Nanobody variants against Clostridium nitrogen regulatory protein P-II

The target was nitrogen regulatory protein P-II from Clostridium, modelled with this sequence: MELLVTILEENENIEDIMLEFTKLGIKGSTIIDSQGMANILSECEEFNLFSSLKLLMNDGRAQKKTILTVLKSDMVDSAIKAIKSVVKDLDAPGGGIIFTVPVGRVEGIPL

The starting nanobody, numbered sequentially along its chain, was: QVQLVESGGGLVQAGGSLRLSCAASGFTVSTATVAWYRQAPGKQRELVAAIRTSGSIKYADFVKGRFTISRGNAKNTVYLQMNSLSVEDTAVYYCATIIKYPGGFFLHYWGQGTQVTVSS

Folding the sequences together gives this model.
């Protein structure tokens, strides 16, 4: 079992990603609002880093969506392909990130 | 408890029409994404049509204007009107939904499917 973590700069494609996940038989996901490191560092105003980080935040990239999906290891490649089919420029700078974490024990959601 | 029950499948001649129904219980169809998928023998499952929570509609390219997805809110049912059917449309058709729960939690639910068979 693996936890698939998908962090996206924009959330306009979330429902279409969920439709792809339904197609693959994925049972469920959790979607949370999150903040990038630049937004967290802008709250540390004791240092003059704020002006550089504020420029990045003002281009609309402060808020992100994080999708958490627990799935079998043999489903990971299919799920990543599905996300890439919806998100046009994931690999571009600032597009997003996908990674997995091993999961030792899962309770609650049937897989 | 969320349930989806498909009906309206059957045998039809090429060029004919069928209307599939997806009766929902445990949630309101107007508040969820509801979609139709199909799977033919030996083929991968594919999206046919979806109504998003916004009410916007997505069709697969192979639909080519032949199918229409709609909501019947009075009966809490989603329909798939299928016209100009061909042998390539033969498959088990599944209704599915994505339900949002508190805390950003989403679950996917499937019906058991209804068989559509198109004869030449």
């Amino acid at each position: 079992m693996e936890l698939l973590v998908t962090i996206l700069e924009e959330n306009e494609n979330i429902e279409d990603i969920m439709l792809e996940f339904t197609k693959l038989g994925i049972k469920g996901s959790t979607i949370i609002d999150s903040q990038g490191m630049a937004n967290i560092l802008s709250e540390c105003e004791e240092f003059n880093l704020f002006s550089s980080l504020k420029l990045l935040m003002n281009d609309g990239r402060a808020q992100k969506k994080t999708i958490l999906t627990v799935l079998k290891s043999d489903m990971v490649d299919s799920a990543i392909k599905a996300i890439k089919s919806v998100v046009k420029d994931l690999d571009a700078p600032g597009g997003g990130i996908i990674f997995t974490v091993p999961v030792g024990r899962v309770e609650g959601i049937p897989l | 408890q969320v349930q989806l029950v498909e009906s309206g499948g059957g045998l039809v001649q090429a060029g004919g029409s069928l209307r599939l129904s997806c009766a929902a219980s445990g949630f309101t169809v107007s508040t969820a994404t509801v979609a139709w998928y199909r799977q033919a023998p030996g083929k991968q499952r594919e999206l046919v049509a979806a109504i998003r929570t916004s009410g916007s509609i997505k069709y697969a390219d192979f639909v080519k204007g032949r199918f229409t997805i709609s909501r019947g809110n009075a009966k809490n049912t989603v329909y798939l009107q299928m016209n100009s059917l061909s042998v390539e449309d033969t498959a088990v058709y599944y209704c599915a939904t994505i339900i949002k729960y508190p805390g950003g939690f989403f679950l996917h639910y499937w019906g058991q499917g209804t068989q559509v068979t198109v004869s030449s």

All structures and binding outcomes described here were predicted by computation, and none was measured in an experiment.

The first variant combined A50L and R52K in the binder's CDR2, where A50 rested against target L19 and R52 formed a salt bridge with target D16. It greatly underperformed the starting design in silico, so that design remained the reference. No reliable binding arrangement emerged. Leucine may have crowded L19, or lysine may have lacked the reach and geometry of arginine, but the two effects were not separated.

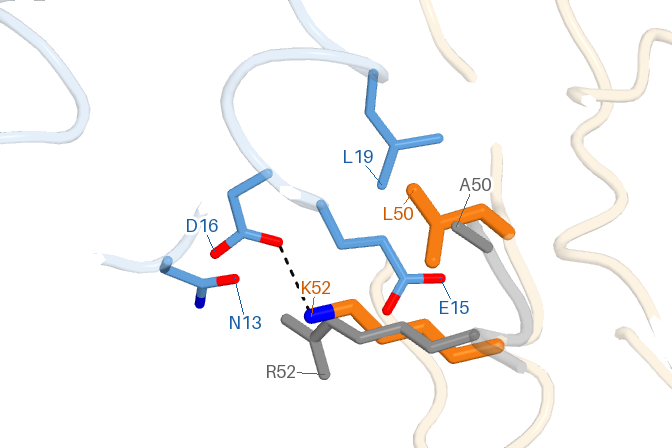
Binder swaps A50L and R52K near target N13, E15, D16 and L19, with old side chains in gray, new ones in orange and target residues in blue. In every panel, a dashed line is a polar contact in that particular model; the description keeps to bonds found in a majority of the models.

K58H in CDR2 was paired with H108W in CDR3. K58 grazed target D16 and L19, while H108 contacted target M18, F21, T22, K27 and G28, hydrogen bonding to T22 and, backbone to backbone, to K27. The modelled interface deteriorated sharply, and the binder could not be placed with confidence. Either the loss of lysine's charge or the bulk of tryptophan could have been responsible.

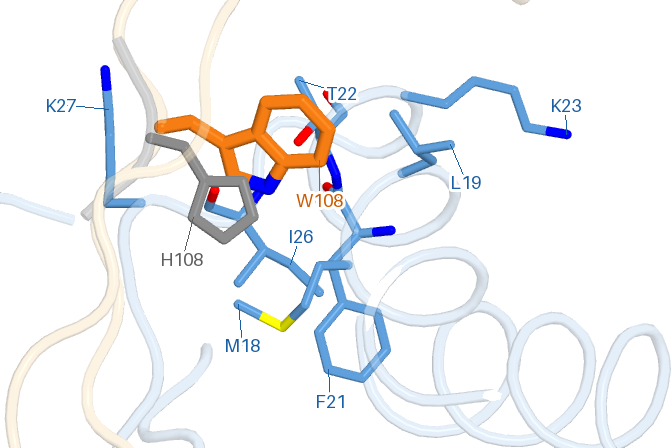
H108W, overlaid on the reference pose, among target M18, F21, T22 and K27.

Another variant carried R52Q, at the arginine paired with target D16, and G103L, at a CDR3 glycine that skimmed target T30. Together they were predicted to be very harmful, and no credible complex formed. Neutral glutamine cannot keep a salt bridge, and leucine may have distorted the loop, so neither swap could be singled out.

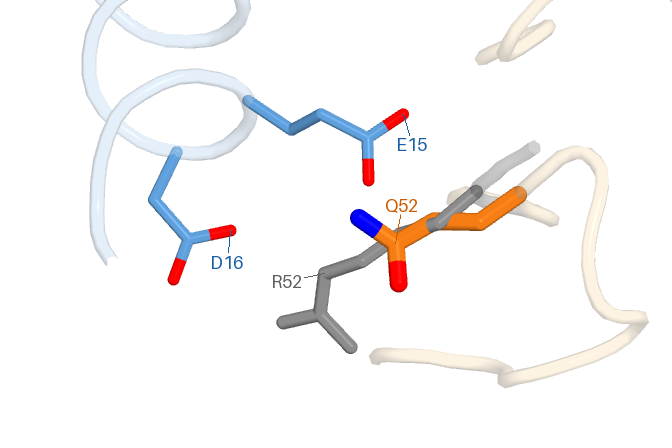
R52Q, overlaid on the reference pose, beside target E15 and D16.

F106Y and H108A changed two CDR3 residues whose backbones bonded to those of target S29 and K27, respectively. F106 also lay against target M18 and I31, and H108 filled the patch around target T22. This variant outperformed the start in silico and became the reference. Both backbone bonds survived, while packing narrowed to I31 for Y106 and T22 for A108. The contacts did not explain the gain, but they suggested that the histidine side chain was dispensable.

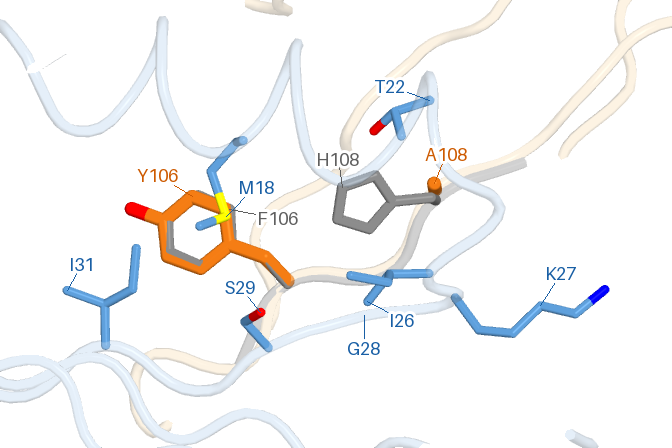
F106Y and H108A with target M18, T22, K27, S29 and I31.

K58H was then made alone in this reference, where K58 formed a salt bridge with target D16. The swap was expected to hurt badly, and it left the binder without a dependable position. Histidine is shorter than lysine and mostly uncharged, so it probably could not serve the aspartate. This swap might also have been enough to explain the earlier result with H108W.

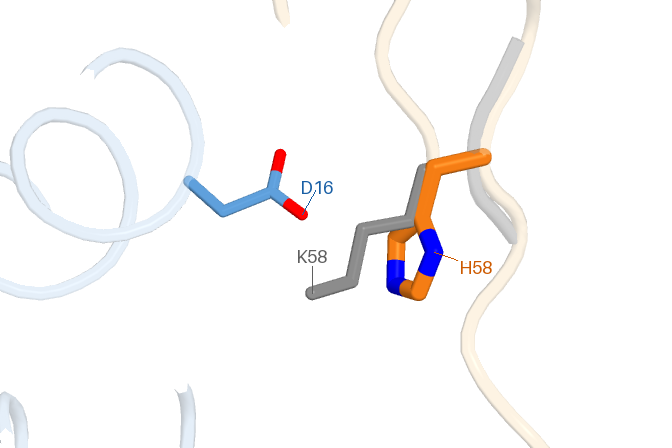
K58H, overlaid on the reference pose, next to target D16.

In CDR3, G104V was combined with F105N. G104 made a backbone hydrogen bond with target I31, and F105 leaned on target I109. The pair was predicted to be harmless but offered no advantage and was not kept. V104 retained the backbone bond and added packing against target I31 and I32, while N105 hydrogen bonded to target T30. These gains may have been offset by the lost aromatic contact.

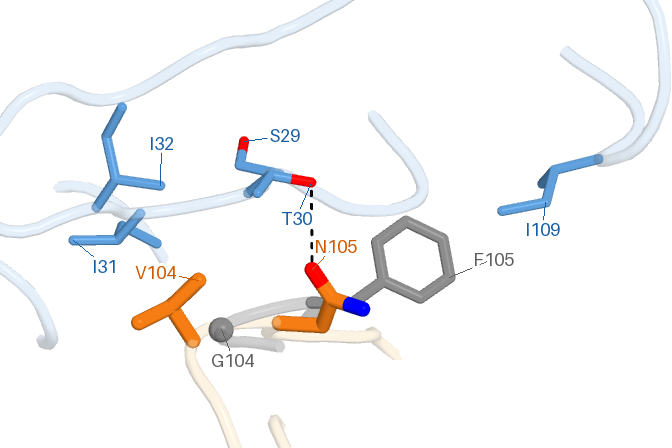
G104V and F105N alongside target S29, T30, I31, I32 and I109.

The next variant joined T53A in CDR2 with F105S. T53 touched target E15 and hydrogen bonded to it through both side chain and backbone, and F105 contacted target I109. The modelled interface deteriorated severely, with no trustworthy arrangement remaining. Because position 105 had just accepted a polar residue, loss of the threonine hydroxyl was the likelier cause, although it was not tested alone.

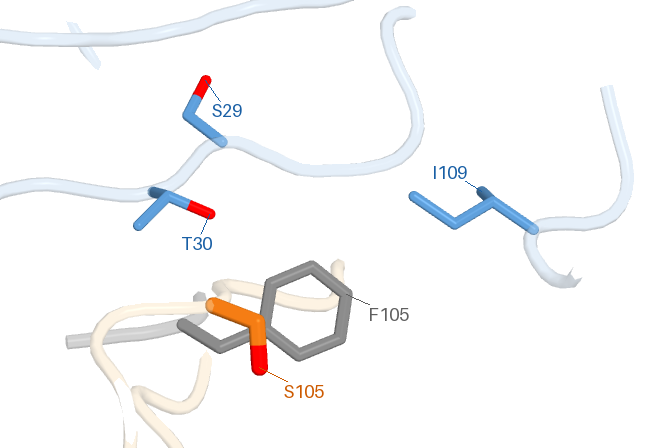
F105S, overlaid on the reference pose, near target S29, T30 and I109.

Y106N replaced the CDR3 tyrosine that lay against target I31 and bonded to the backbone of target S29. In silico it underperformed the reference by a wide margin and yielded no convincing complex. Asparagine offers the same backbone groups, so a large ring was probably needed to cover the hydrophobic surface and steady the loop against the target strand.

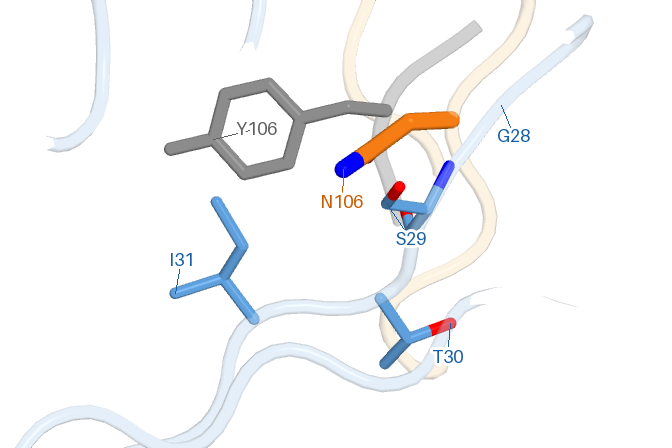
Y106N, overlaid on the reference pose, along target G28, S29, T30 and I31.

K58R was tested with I98W in CDR3. K58 paired with target D16, and I98 sat against M18 and L19 of the target helix. The modelled interface was about as good as before, and the reference was retained. R58 formed salt bridges with target D16 and E20. W98 spread over target M18, F21, T22 and G28 and hydrogen bonded to T22 and the M18 backbone, while binder A108 shifted its packing from target T22 to K27. Larger residues apparently fitted, but their new contacts may only have compensated for those given up.

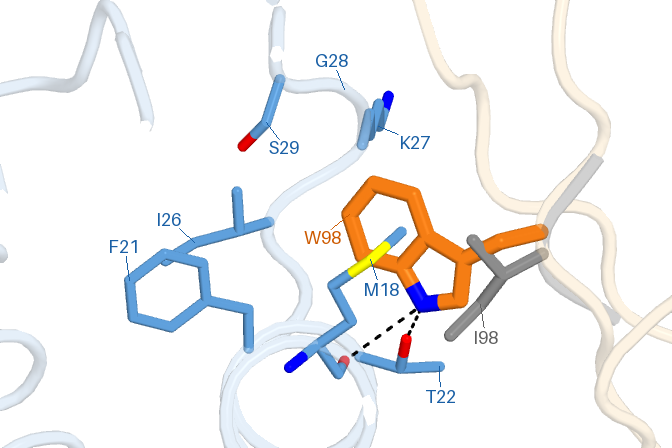
I98W among target M18, F21, T22, G28 and their neighbours.

Y106W exchanged the tyrosine resting on target I31 for tryptophan. The modelled interface improved, and the swap was carried forward in a new reference. W106 kept the backbone bond to target S29 and reached target I14, E15 and M18 as well as I31. The broad indole ring probably spanned the surface between helix and strand more fully than tyrosine had.

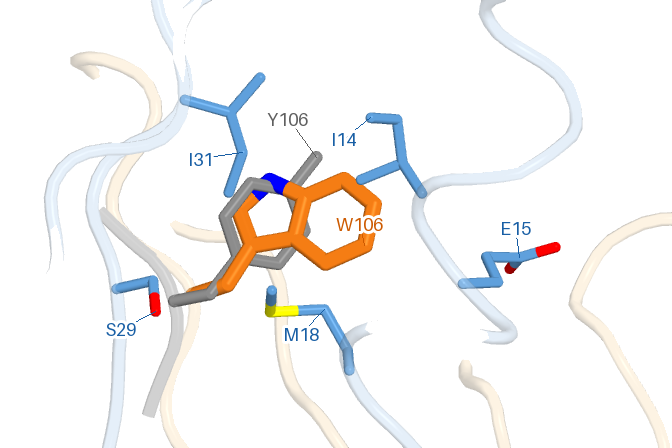
Y106W with target I14, E15, M18, S29 and I31.

In CDR1, T33K altered a threonine that hydrogen bonded to target E15 and touched target L19. It was predicted to be strongly harmful, and the binder's placement became uncertain. Although lysine complements the nearby acidic residues in charge, its long side chain probably did not fit so close to the helix.

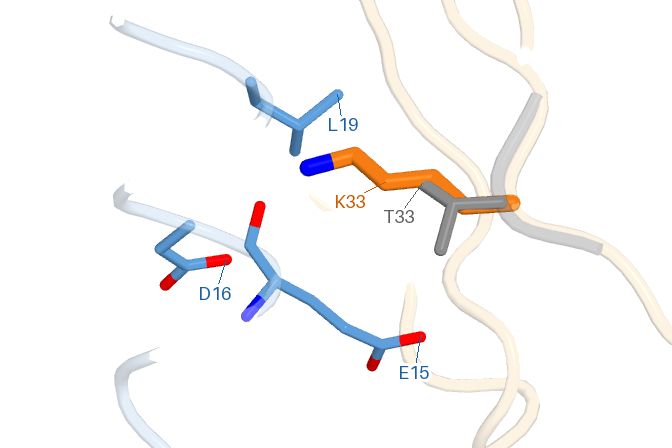
T33K, overlaid on the reference pose, facing target E15, D16 and L19.

A50I enlarged the CDR2 alanine that met target L19. The variant fell far short of the reference in silico. I50 still contacted L19, but binder Y37 lost its packing against target T22, and binder T53 lost its backbone bond to target E15. New contacts appeared from binder T33, Y37 and R52 to target E15, E20 and E12, respectively. The branched side chain likely nudged the helix into a poorer fit, in keeping with the earlier variant containing A50L.

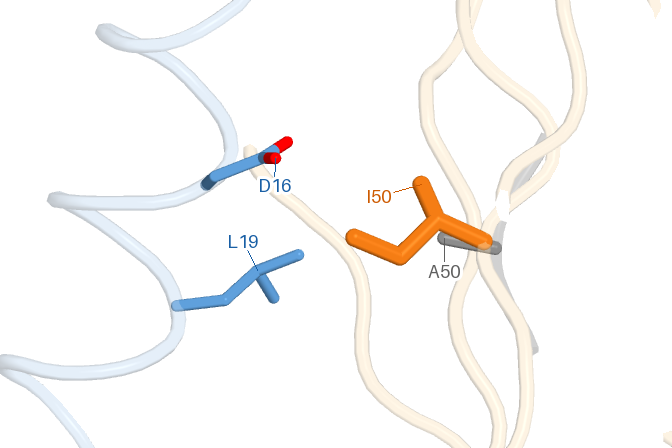
A50I near target D16 and L19, with the reference binder overlaid on the variant's pose.

T28S in CDR1 accompanied I98V. T28 had no lasting contact with the target, whereas I98 touched target M18 and L19. The combination was expected to hurt considerably. The binder shifted on the target, V98 reached only M18, and S28 stayed out of contact. Reduced hydrophobic coverage of L19 was the more plausible cause, though an indirect effect of T28S was not excluded.

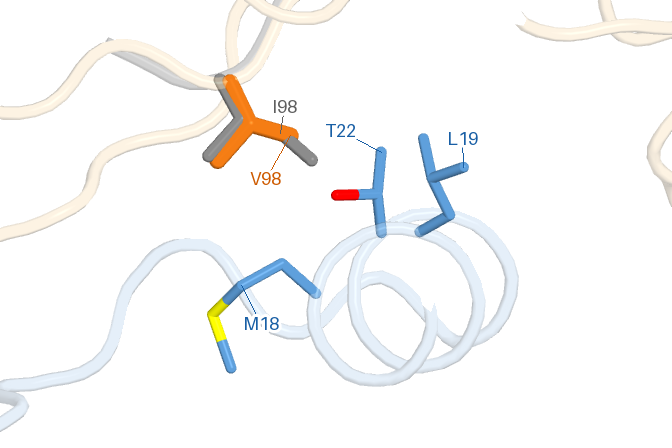
I98V beside target M18, L19 and T22.

G103L was next made alone, at the glycine that lightly brushed target T30. The swap was predicted to be highly harmful, and no well-defined complex resulted. So slight a contact could not explain this, and leucine may instead have disfavoured the shape of the CDR3 loop. The earlier variant pairing it with R52Q therefore said little about R52.

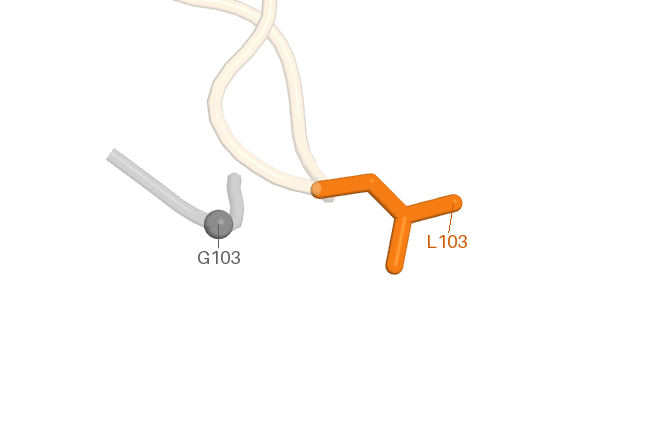
G103L, overlaid on the reference pose, with no target residue near enough to be drawn.

W106F and A108F were introduced together. W106 covered target I14, E15, M18 and I31, and A108 touched target T22. The modelled interface deteriorated, and the reference stood. Both backbone bonds persisted, and F108 contacted target M18, F21, T22, I26, K27 and G28, but F106 no longer reached I14 or E15. Extra packing at position 108 seemingly could not make up for the smaller ring at 106.

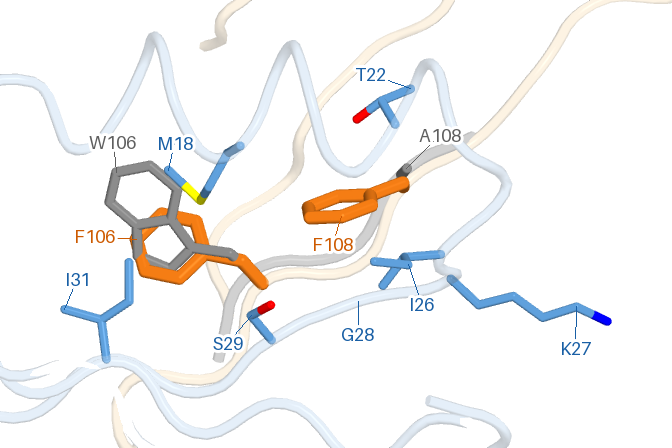
W106F and A108F with target M18, T22, I26, K27, G28, S29 and I31.

A108F was also combined with T33V, changing the alanine beside target T22 and the threonine that engaged target E15 and L19. This variant matched the reference in silico and was not adopted. F108 made the same broad contacts as before. V33 lay against E15 and L19 without a hydrogen bond, and binder K100 gained a salt bridge to E15. Unless the swaps offset each other, compact size mattered more than the hydroxyl at position 33, and the preceding loss came mainly from W106F.

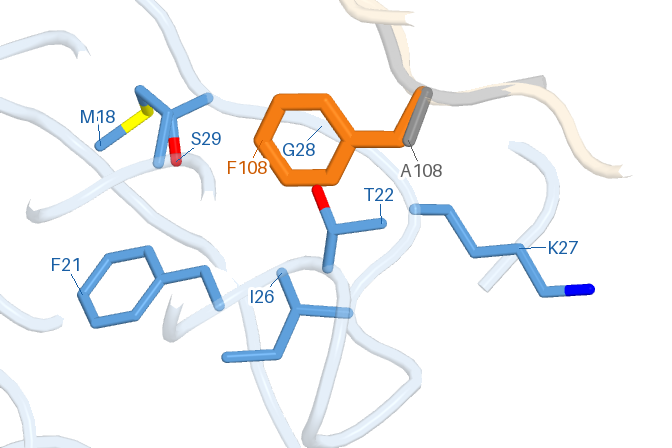
A108F among target M18, F21, T22, I26, K27, G28 and S29.

G103N and F105L changed CDR3 residues at the edge of the interface, where G103 grazed target T30 and F105 now only skimmed target S29 and T30. The pair was predicted to be helpful and was kept. N103 made no persistent target contact, L105 brushed target S29, T30 and I109, and binder K100 formed a salt bridge with target E15. That bridge had also appeared without a net gain, so the contacts did not fully explain the result. Asparagine adopts glycine-like turn conformations more readily than leucine and may have suited the loop, but neither swap could be credited alone.

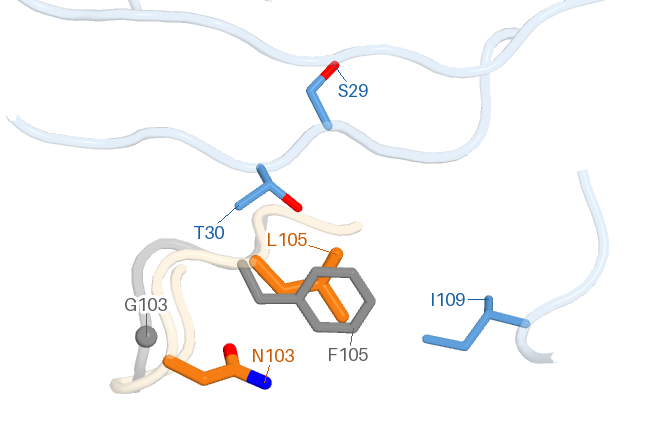
G103N and F105L near target S29, T30 and I109.

The best design overall carried G103N, F105L, F106W and H108A relative to the start. It far outperformed the start in silico, although its interface was predicted with only moderate confidence. Its sequence was: QVQLVESGGGLVQAGGSLRLSCAASGFTVSTATVAWYRQAPGKQRELVAAIRTSGSIKYADFVKGRFTISRGNAKNTVYLQMNSLSVEDTAVYYCATIIKYPNGLWLAYWGQGTQVTVSS

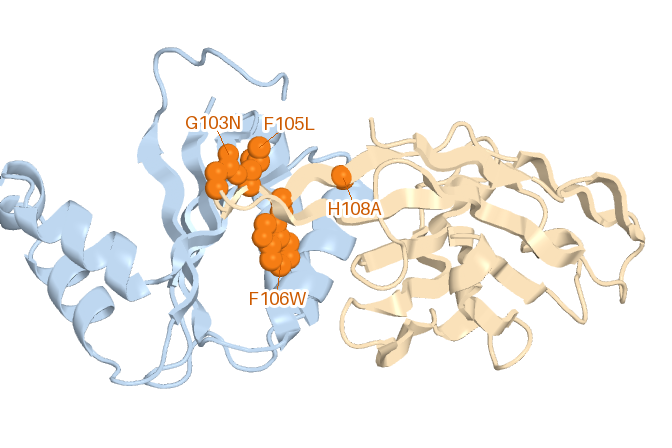
The whole final complex, with the target in pale blue, the binder in pale orange and side chains that differ from the start as orange spheres.

Overall, the predictions favored a binder that paired its CDR3 backbone with the target's strand and adjoining loop while covering the neighbouring helix. Binder positions 104, 106 and 108 bonded to the backbones of target I31, S29 and K27. Position 106 called for a large aromatic residue, preferably tryptophan, whereas alanine sufficed at 108. Around target M18, L19, T22 and K23, the favored binder had alanine at 50 and a hydrophobic residue at least as large as isoleucine at 98, supported by framework Y37 and W110, which were never varied. Facing acidic target E15 and D16, it had a compact residue at 33, threonine at 53 and positive side chains at 52, 58 and 100, although among the charged positions only 58 was tested alone. Asparagine at 103 with leucine at 105 suited the edge of the interface.

The predictions disfavored bulk at binder position 50, lysine at 33, histidine at 58, leucine at 103 and a small polar residue at 106. Less certainly, they also argued against shortening T53 or I98. Larger side chains at 98, 104 and 108 added contacts, but brought no predicted gain in binding in the combinations tested.